# A nanobody against an ABM domain-containing protein from Paenibacillus

A tyrosine on one of the target's helices stood out at this site, touched by both CDR1 and CDR3 of the starting nanobody. The target, an ABM domain-containing protein from Paenibacillus, also presented nearby hydrophobic residues, glutamates and lysines. All structures and effects on binding described here came from computation and are presumably reasonable guesses, but none was measured.

Target sequence: MFVKMYIYHVNLTRIAEYEKIMERADKLYKRYVNYELFYMESEEDPGKFIEVQTYASEELYEIGHKLINKDPEFMDLYQSFEAVLAPHNKEIHEETLRDH

Starting nanobody sequence: QVQLVESGGGLVQAGGSLRLACIASGRTSSLYATAWFRQAPGKEREFVAAIRRSDGSTYYGESVKGRFTISRDNAKNTVYLQMNRLKPEDTAVYFCAARLFDFRYQDDEDDYVFWGQGTQVTVSS

The two are predicted to dock like this:
């Protein structure tokens, strides 16, 4: 199993927009790759989200992302995602996780 | 929106050195790799070098290995290409490119979604 984890802060006034963006992104991804997505907001740090994407393998992740990378809808979604991040903390922390 | 601007190109004698810079603006914290490609007249675009954001790993095309060094300055959002011992065969337009996803192989130009307009490097004999 190949897992991507992302940690970022969403602008508290734009969480509804963020949820729509995530729904559209999930639909786009599923056109190209069989994966699972979930995301959760921290109770201790409002606006902090943890996003997890799981893939059966690193190869499937890469094959899917090469196709997503060429879809013009992805660039629009990417720009929309950047726009809803917290104005004072636009950092995205990424970790790649593997099974043991 | 990410925009990439190259600088540092020019005319240099064989055996000389040049340092190219790729200055990124916009949301650069989401770029997973930055690379240099080059294209000589009448030839296909060729991979030169790349640097990954996640671990700073560097990769080089065989024709430049040992002569060129890629590095980055995160404070300036700039990736550099130091080109030493230049040969006439290094004459080309050099393009900076960046990608959004973390892929294992760095040399597939189709993986790069942001491109600069290029800077000319001319190496005279």
């Amino acid at each position: 199993m190949f897992v991507k984890m992302y940690i970022y802060h969403v602008n508290l006034t734009r969480i509804a927009e963020y949820e729509k963006i995530m729904e559209r992104a999930d639909k786009l991804y599923k056109r190209y790759v069989n994966y699972e997505l979930f995301y959760m907001e921290s109770e201790e740090d409002p606006g902090k989200f943890i996003e997890v994407q799981t893939y059966a393998s690193e190869e499937l992740y890469e094959i899917g992302h090469k196709l997503i990378n060429k879809d013009p809808e992805f660039m629009d979604l990417y720009q929309s995602f950047e726009a809803v991040l917290a104005p004072h903390n636009k950092e995205i922390h990424e970790e790649t996780l593997r099974d043991h | 929106q990410v925009q990439l601007v190259e600088s540092g190109g020019g005319l240099v004698q064989a055996g000389g050195s040049l340092r190219l810079a790729c200055i990124a603006s916009g949301r650069t914290s989401s770029l997973y790799a930055t690379a240099w490609f080059r294209q000589a007249p009448g030839k296909e675009r060729e991979f030169v070098a790349a640097i990954r954001r996640s671990d700073g790993s560097t990769y080089y095309g065989e024709s430049v290995k040992g002569r060129f060094t890629i590095s980055r300055d995160n404070a300036k959002n700039t990736v550099y290409l130091q080109m030493n011992r230049l040969k006439p065969e290094d004459t080309a337009v050099y393009f900076c490119a960046a990608r959004l996803f973390d892929f294992r192989y760095q040399d597939d130009e189709d993986d790069y979604v942001f491109w600069g307009q290029g800077t000319q490097v001319t190496v005279s004999s």

Residues were numbered sequentially along each chain, without an antibody numbering scheme. All mutations were in the nanobody, and each round was compared with the parent sequence, the best design up to that point.

## CDR3 along the target helices

Round 1 combined F103V and Y112R, and predicted affinity decreased sharply. In the parent sequence, F103 lay against target E62, H65 and K66, while Y112 made no consistent contact. Valine offers much less surface than a phenyl ring, but the variant could not be placed reliably on the target, and neither mutation could be singled out.

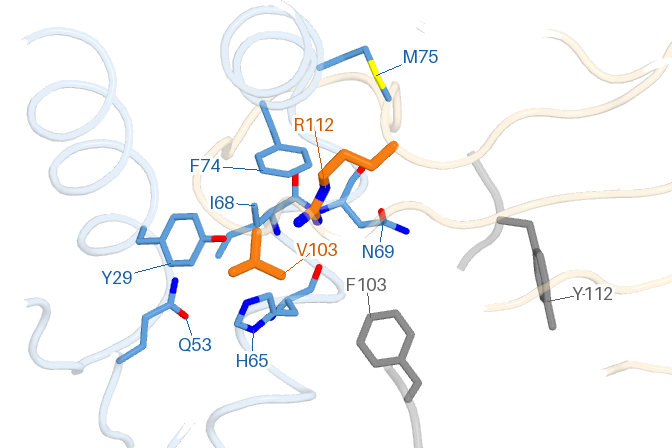
F103V and Y112R overlaid on the parent pose near target H65, I68, N69 and F74, with old side chains in gray, new ones in orange and target residues in blue. Only one of the repeated predictions is pictured each time, with dashes for its possible hydrogen bonds; a bond that most other predictions lack is treated as absent in the text.

In round 2, L100Q with R104L caused a large decrease in predicted affinity. L100 had rested on target F74 and Y78, and R104 had formed a salt bridge with target E62. The pair put an amide at an aromatic patch and removed a complementary charge. Either could have mattered, but no dependable binding mode emerged.

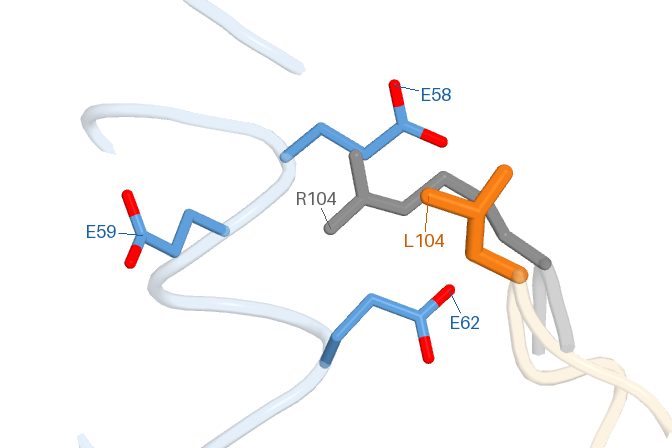
R104L beside target E58, E59 and E62.

Round 3 tested Y112E alone, and predicted affinity again decreased steeply. The pose became uncertain even though Y112 had no stable partner on the target, so contacts did not explain the result. The tyrosine may have supported the shape of CDR3.

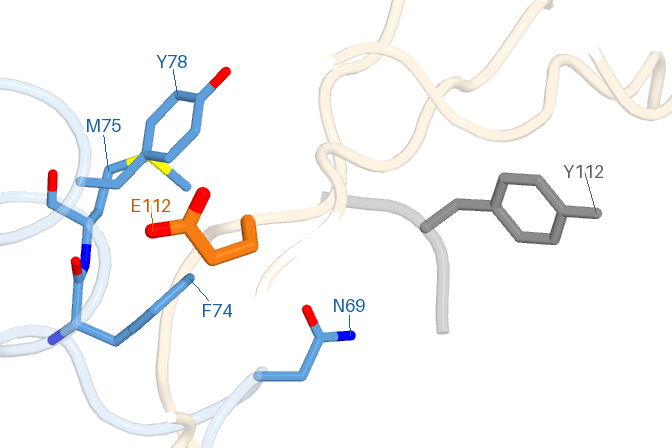
Y112E overlaid on the parent pose near target N69, F74, M75 and Y78.

## CDR1 at the helix and adjoining loop

R27Y, in round 4, increased predicted affinity. The CDR1 arginine had touched target E82 and K90 and hydrogen-bonded to the K90 backbone, at the price of bringing two positive charges together. Tyrosine lost that bond but still lay against both residues, probably benefiting from a broad, uncharged ring. R27Y entered the parent sequence.

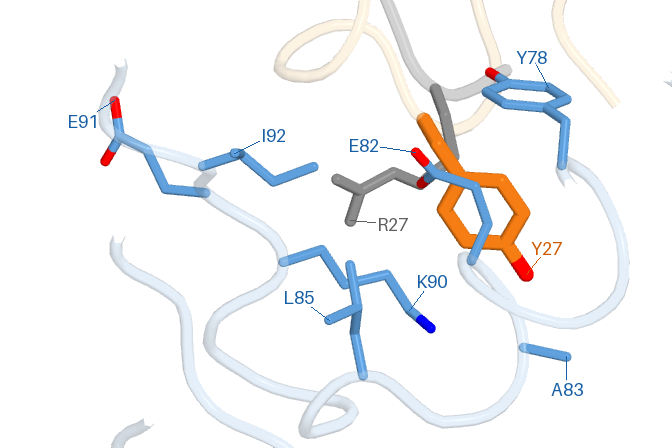
R27Y among target Y78, E82, K90 and I92.

Round 5 paired S29Y with F114L and left predicted affinity essentially unchanged. Serine 29 had only grazed target K90 and E91, whereas the tyrosine made a backbone hydrogen bond to target E82. Leucine at 114 touched target M75, as phenylalanine had. Both mutations may have been tolerated, or their effects may have cancelled, and neither was kept.

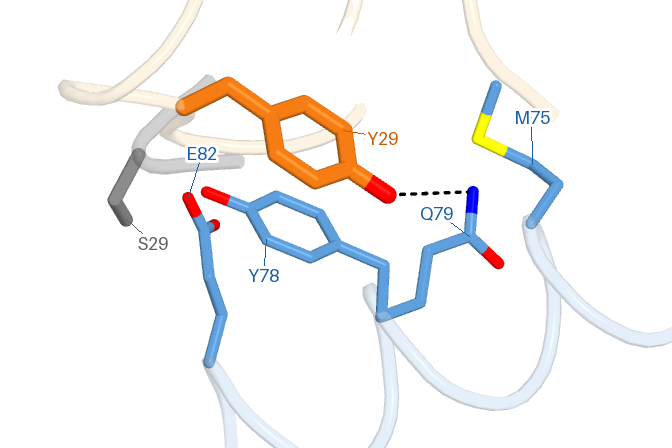
S29Y near target M75, Y78, Q79 and E82, with the earlier binder overlaid on the new pose.

## CDR3 between the sheet and the helices

Round 6 introduced D102Y and D110E, and predicted affinity increased greatly. D102 had formed a salt bridge with target K4 but also sat near the like-charged target E94. Tyrosine kept the backbone hydrogen bond to target Y61, packed against target F2, Y61 and T96, and hydrogen-bonded to target E58. Position 110 merely brushed the target before and after, while the backbones of CDR1 residues T28 and S29 gained hydrogen bonds to target E82.

A ring bridging strand and helix was the likelier source of the gain, although D102Y was not tested alone. Both mutations were carried forward.

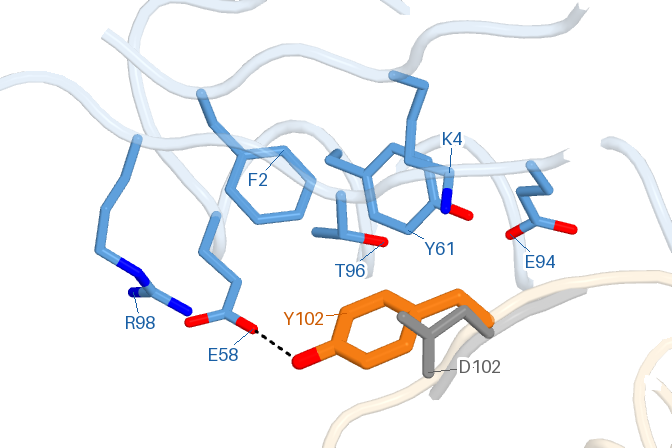
D102Y among target F2, K4, E58, Y61, E94 and T96.

With F101S and V113Y in round 7, predicted affinity decreased markedly. F101 had nestled among target H65, I68, N69 and F74, where serine managed only a hydrogen bond to N69. The tyrosine at 113 reached target K70 and the K66 backbone but gave up valine's contact with target M75. Lost hydrophobic packing at either position could have outweighed the new polar bonds.

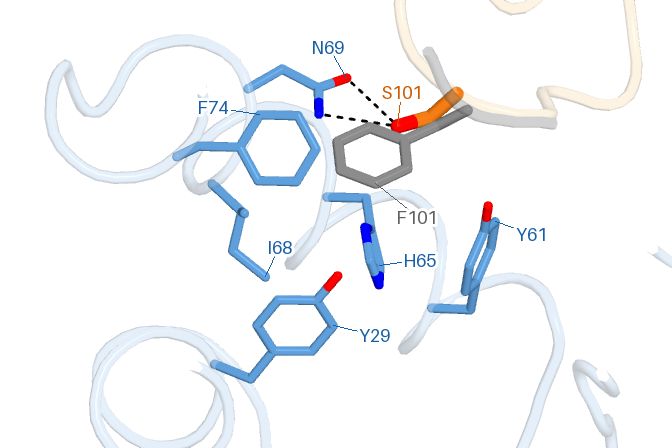
F101S surrounded by target H65, I68, N69 and F74.

## The CDR1 side of the interface

Round 8 brought Y27R together with R53W, giving a large decrease in predicted affinity. Y27 had by then settled against target Y78, Q79 and E82. Arginine packed against Q79, E82 and A83 instead, meeting Y78 through a backbone hydrogen bond. In CDR2, tryptophan gave up the salt bridge from R53 to target E91 and found no lasting contact. The result agreed with a preference for tyrosine at 27 without isolating it.

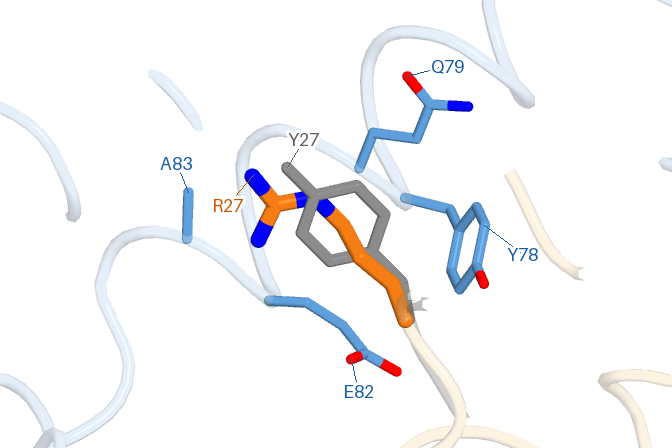
Y27R beside target Y78, Q79, E82 and A83.

S30I and F114R decreased predicted affinity in round 9. S30 had hydrogen-bonded to target E82 through both backbone and side chain, whereas isoleucine only packed against E82 and Y78. Arginine at 114 retained target M75 but lost Y78. Removing a hydroxyl beside a carboxylate and placing a charge by a hydrophobic patch were both plausible costs.

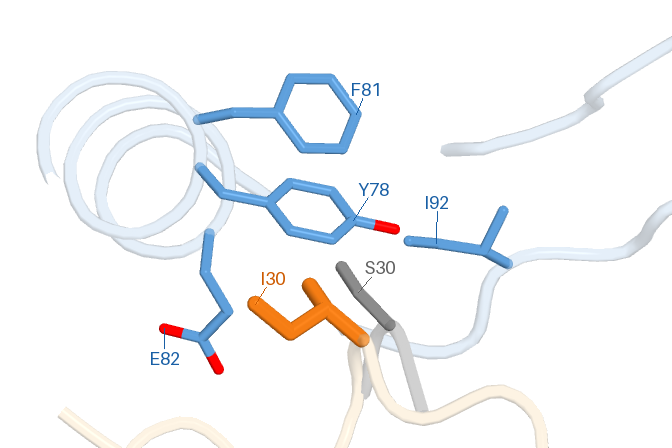
S30I near target Y78, F81, E82 and I92.

## The hydrophobic contacts of CDR3

Round 10 changed only F103Y, and predicted affinity decreased substantially. The ring stayed against target E62 and H65 and gained hydrogen bonds to target N69 and the H65 backbone, but it left K66. Accommodating the hydroxyl may have pulled the ring from a better position. Across the interface, T28 also lost its backbone bond to target E82.

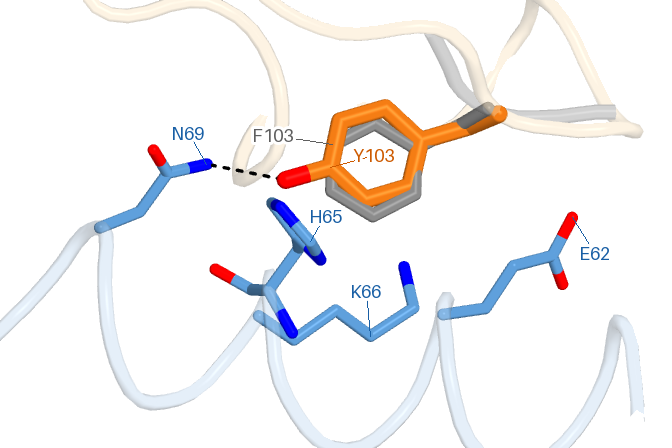
F103Y alongside target E62, H65, K66 and N69.

In round 11, L100D and V113P produced a steep decrease in predicted affinity. L100 had covered target F74 and Y78, and V113 had touched target N69 and M75. Burying a carboxylate against aromatic rings is costly, and proline restricts the backbone. These explanations remained tentative, since the modelled complex was unreliable.

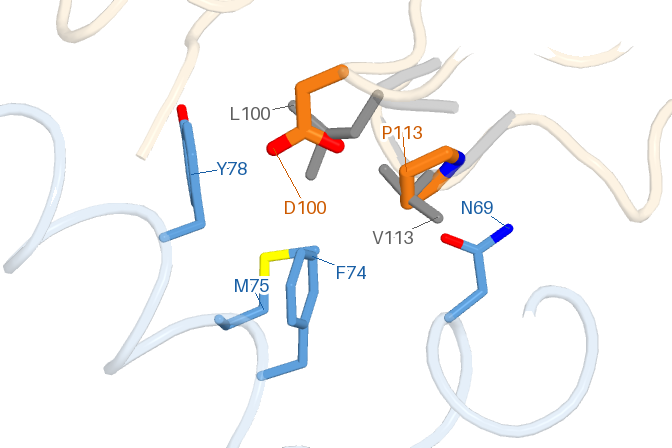
L100D and V113P overlaid on the parent pose near target N69, F74, M75 and Y78.

## Aromatic residues of CDR1 and CDR3

Y32K, the sole mutation of round 12, decreased predicted affinity. Like the tyrosine, lysine lay against target E94, and it added a salt bridge. However, T28 and S29 lost their backbone bonds to target E82, which suggested that the charge pair came at the expense of how CDR1 was seated.

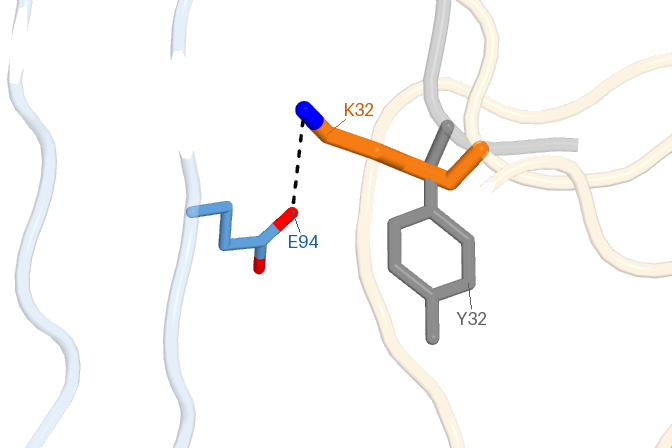
Y32K next to target E94.

Round 13 combined Y27L with F103T, and the decrease in predicted affinity was large. Leucine kept only target E82 from the Y78, Q79 and E82 surface, and threonine kept only target E62 from the E62, H65 and K66 surface. Both smaller side chains covered less than the rings they replaced, though their effects could not be separated.

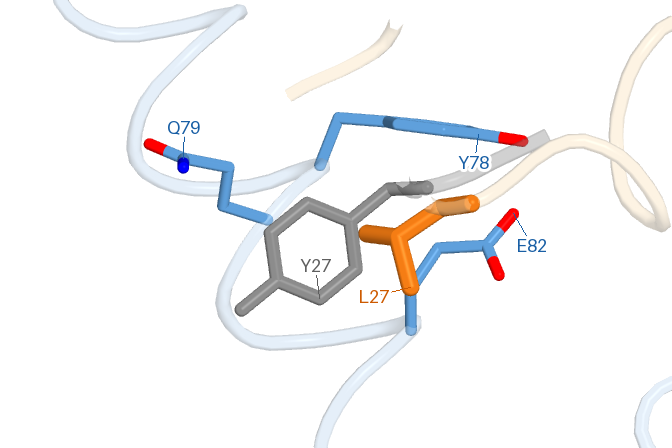
Y27L beside target Y78, Q79 and E82.

F101Y, in round 14, strongly decreased predicted affinity. The new hydroxyl bonded to the target's Y29, and the ring still touched target H65 and F74, but packing against I68 and N69 disappeared. The CDR1 backbone also let go of target E82. Together with round 7, this suggested a snug pocket best filled by a plain phenyl ring.

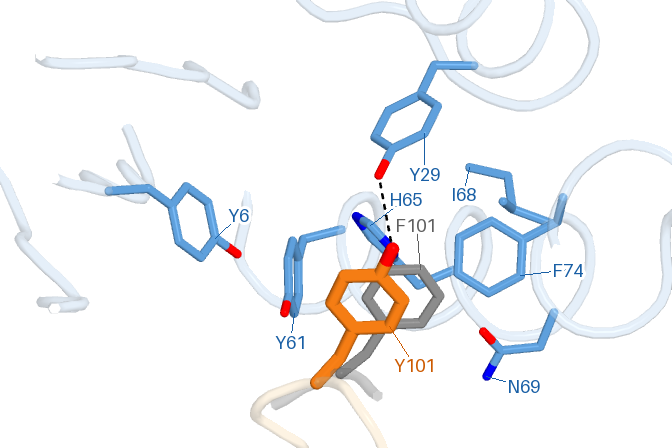
F101Y among target Y29, H65, I68, N69 and F74.

Round 15 joined Y27R and F103Y, and predicted affinity decreased sharply. Arginine touched target E82 and A83 but abandoned Y78 and Q79, while Y103 again traded target K66 for a bond to the H65 backbone. Because F103Y alone had caused a large decrease, the round said little about position 27.

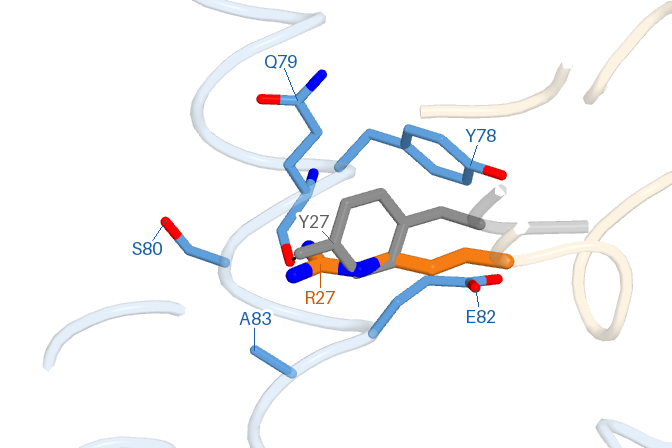
Y27R near target Y78, Q79, E82 and A83.

After S30N and Y102H in round 16, predicted affinity showed a large decrease. Asparagine kept a side-chain hydrogen bond to target E82 but lost the backbone one. Histidine preserved the interactions with target E58 and Y61 yet no longer reached F2 or T96. The smaller ring's loss of the sheet was a plausible cause, as was the loosening of CDR1.

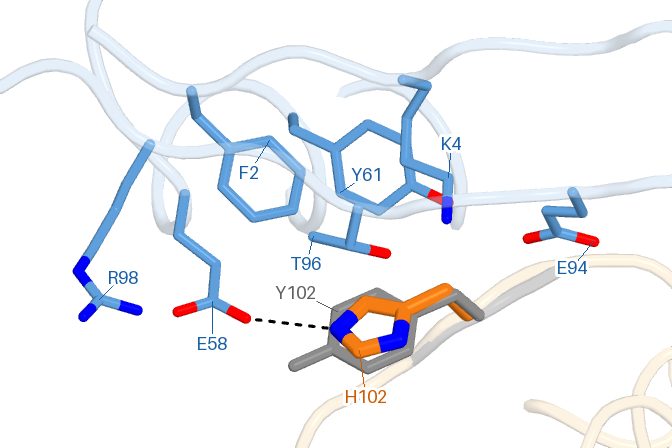
Y102H among target F2, E58, Y61 and T96.

## The acidic edge of the site

Round 17 paired Y32E with R53H, and predicted affinity increased. Glutamate replaced the tyrosine's packing on target E94 with a like-charge approach, and histidine gave up the salt bridge to target E91. R104 gained packing against target E58, but that had also occurred in weaker-ranked variants, so the contacts did not explain the increase. Both mutations joined the parent sequence.

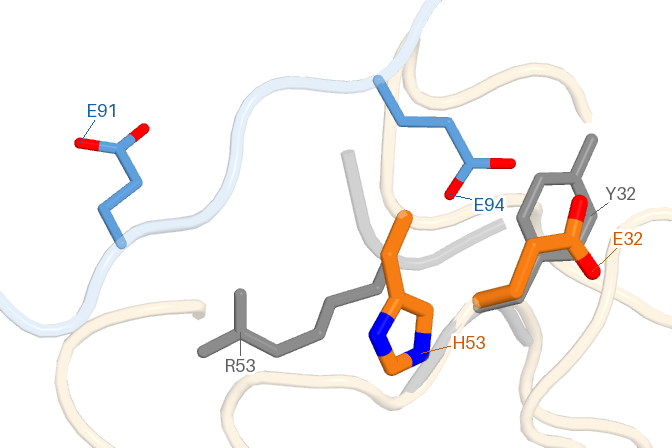
Y32E and R53H near target E91 and E94.

In round 18, S29L and E32Y decreased predicted affinity. S29 had hydrogen-bonded to target E82 and to the K90 backbone, whereas leucine only leaned on K90, and T28 lost its bond to E82 as well. Tyrosine at 32 restored packing on target E94. The lost CDR1 bonds offered one explanation, but removing E32 could also have contributed, and neither mutation was kept.

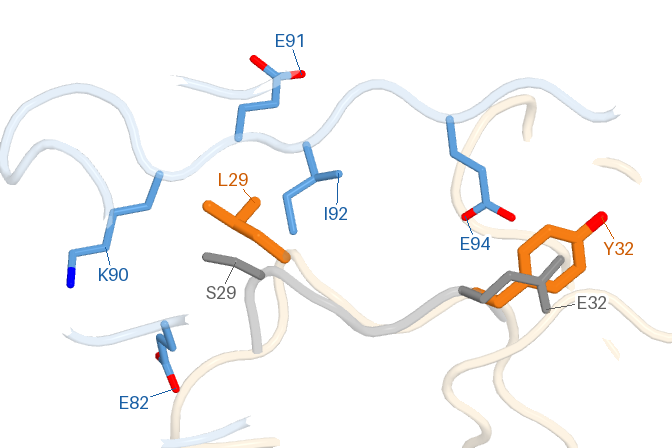
S29L and E32Y near target E82, K90, E91 and E94.

## The resulting design and the target's preferences

The best design came from round 17 and carried R27Y, Y32E, R53H, D102Y and D110E. Its predicted affinity was greatly increased over the starting nanobody, and its interface was modelled with confidence.

Final nanobody sequence: QVQLVESGGGLVQAGGSLRLACIASGYTSSLEATAWFRQAPGKEREFVAAIRHSDGSTYYGESVKGRFTISRDNAKNTVYLQMNRLKPEDTAVYFCAARLFYFRYQDDEEDYVFWGQGTQVTVSS

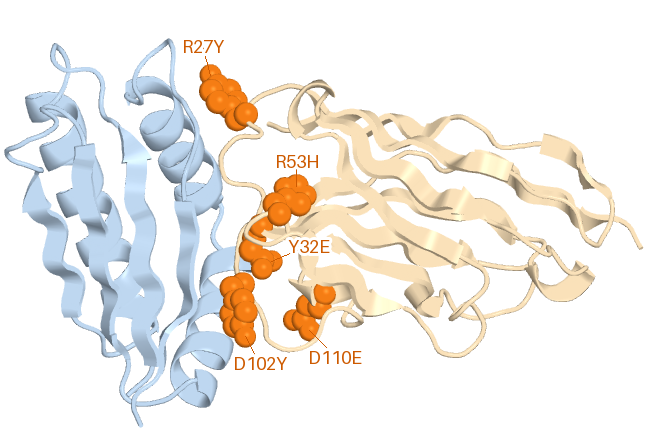
The final complex, with the target in pale blue, the nanobody in pale orange and side chains that differ from the start as orange spheres.

The predictions favored a hydrophobic and aromatic CDR3. Phenylalanine suited position 101, among target H65, I68, N69 and F74, and position 103, along target E62, H65 and K66. Tyrosine at 102 spanned target F2, Y61 and T96 while bonding to E58. The best design also kept L100, V113 and F114 around target F74, M75 and Y78, with R104 paired to target E58, and D108 and D111 to target K66. Y112 appeared worth keeping despite its lack of steady contact.

In CDR1, the predictions favored tyrosine at 27 and, less directly, serines at 29 and 30, with the loop's backbone held against target E82. E32 and H53 were favored as a pair, for reasons that remained unclear. The clearest changes to avoid were tyrosine at 101 or 103, glutamate at 112 and lysine at 32. Combinations that shrank the aromatic residues or made position 100 polar also fared poorly, and a new hydrogen bond or salt bridge did not by itself increase predicted affinity.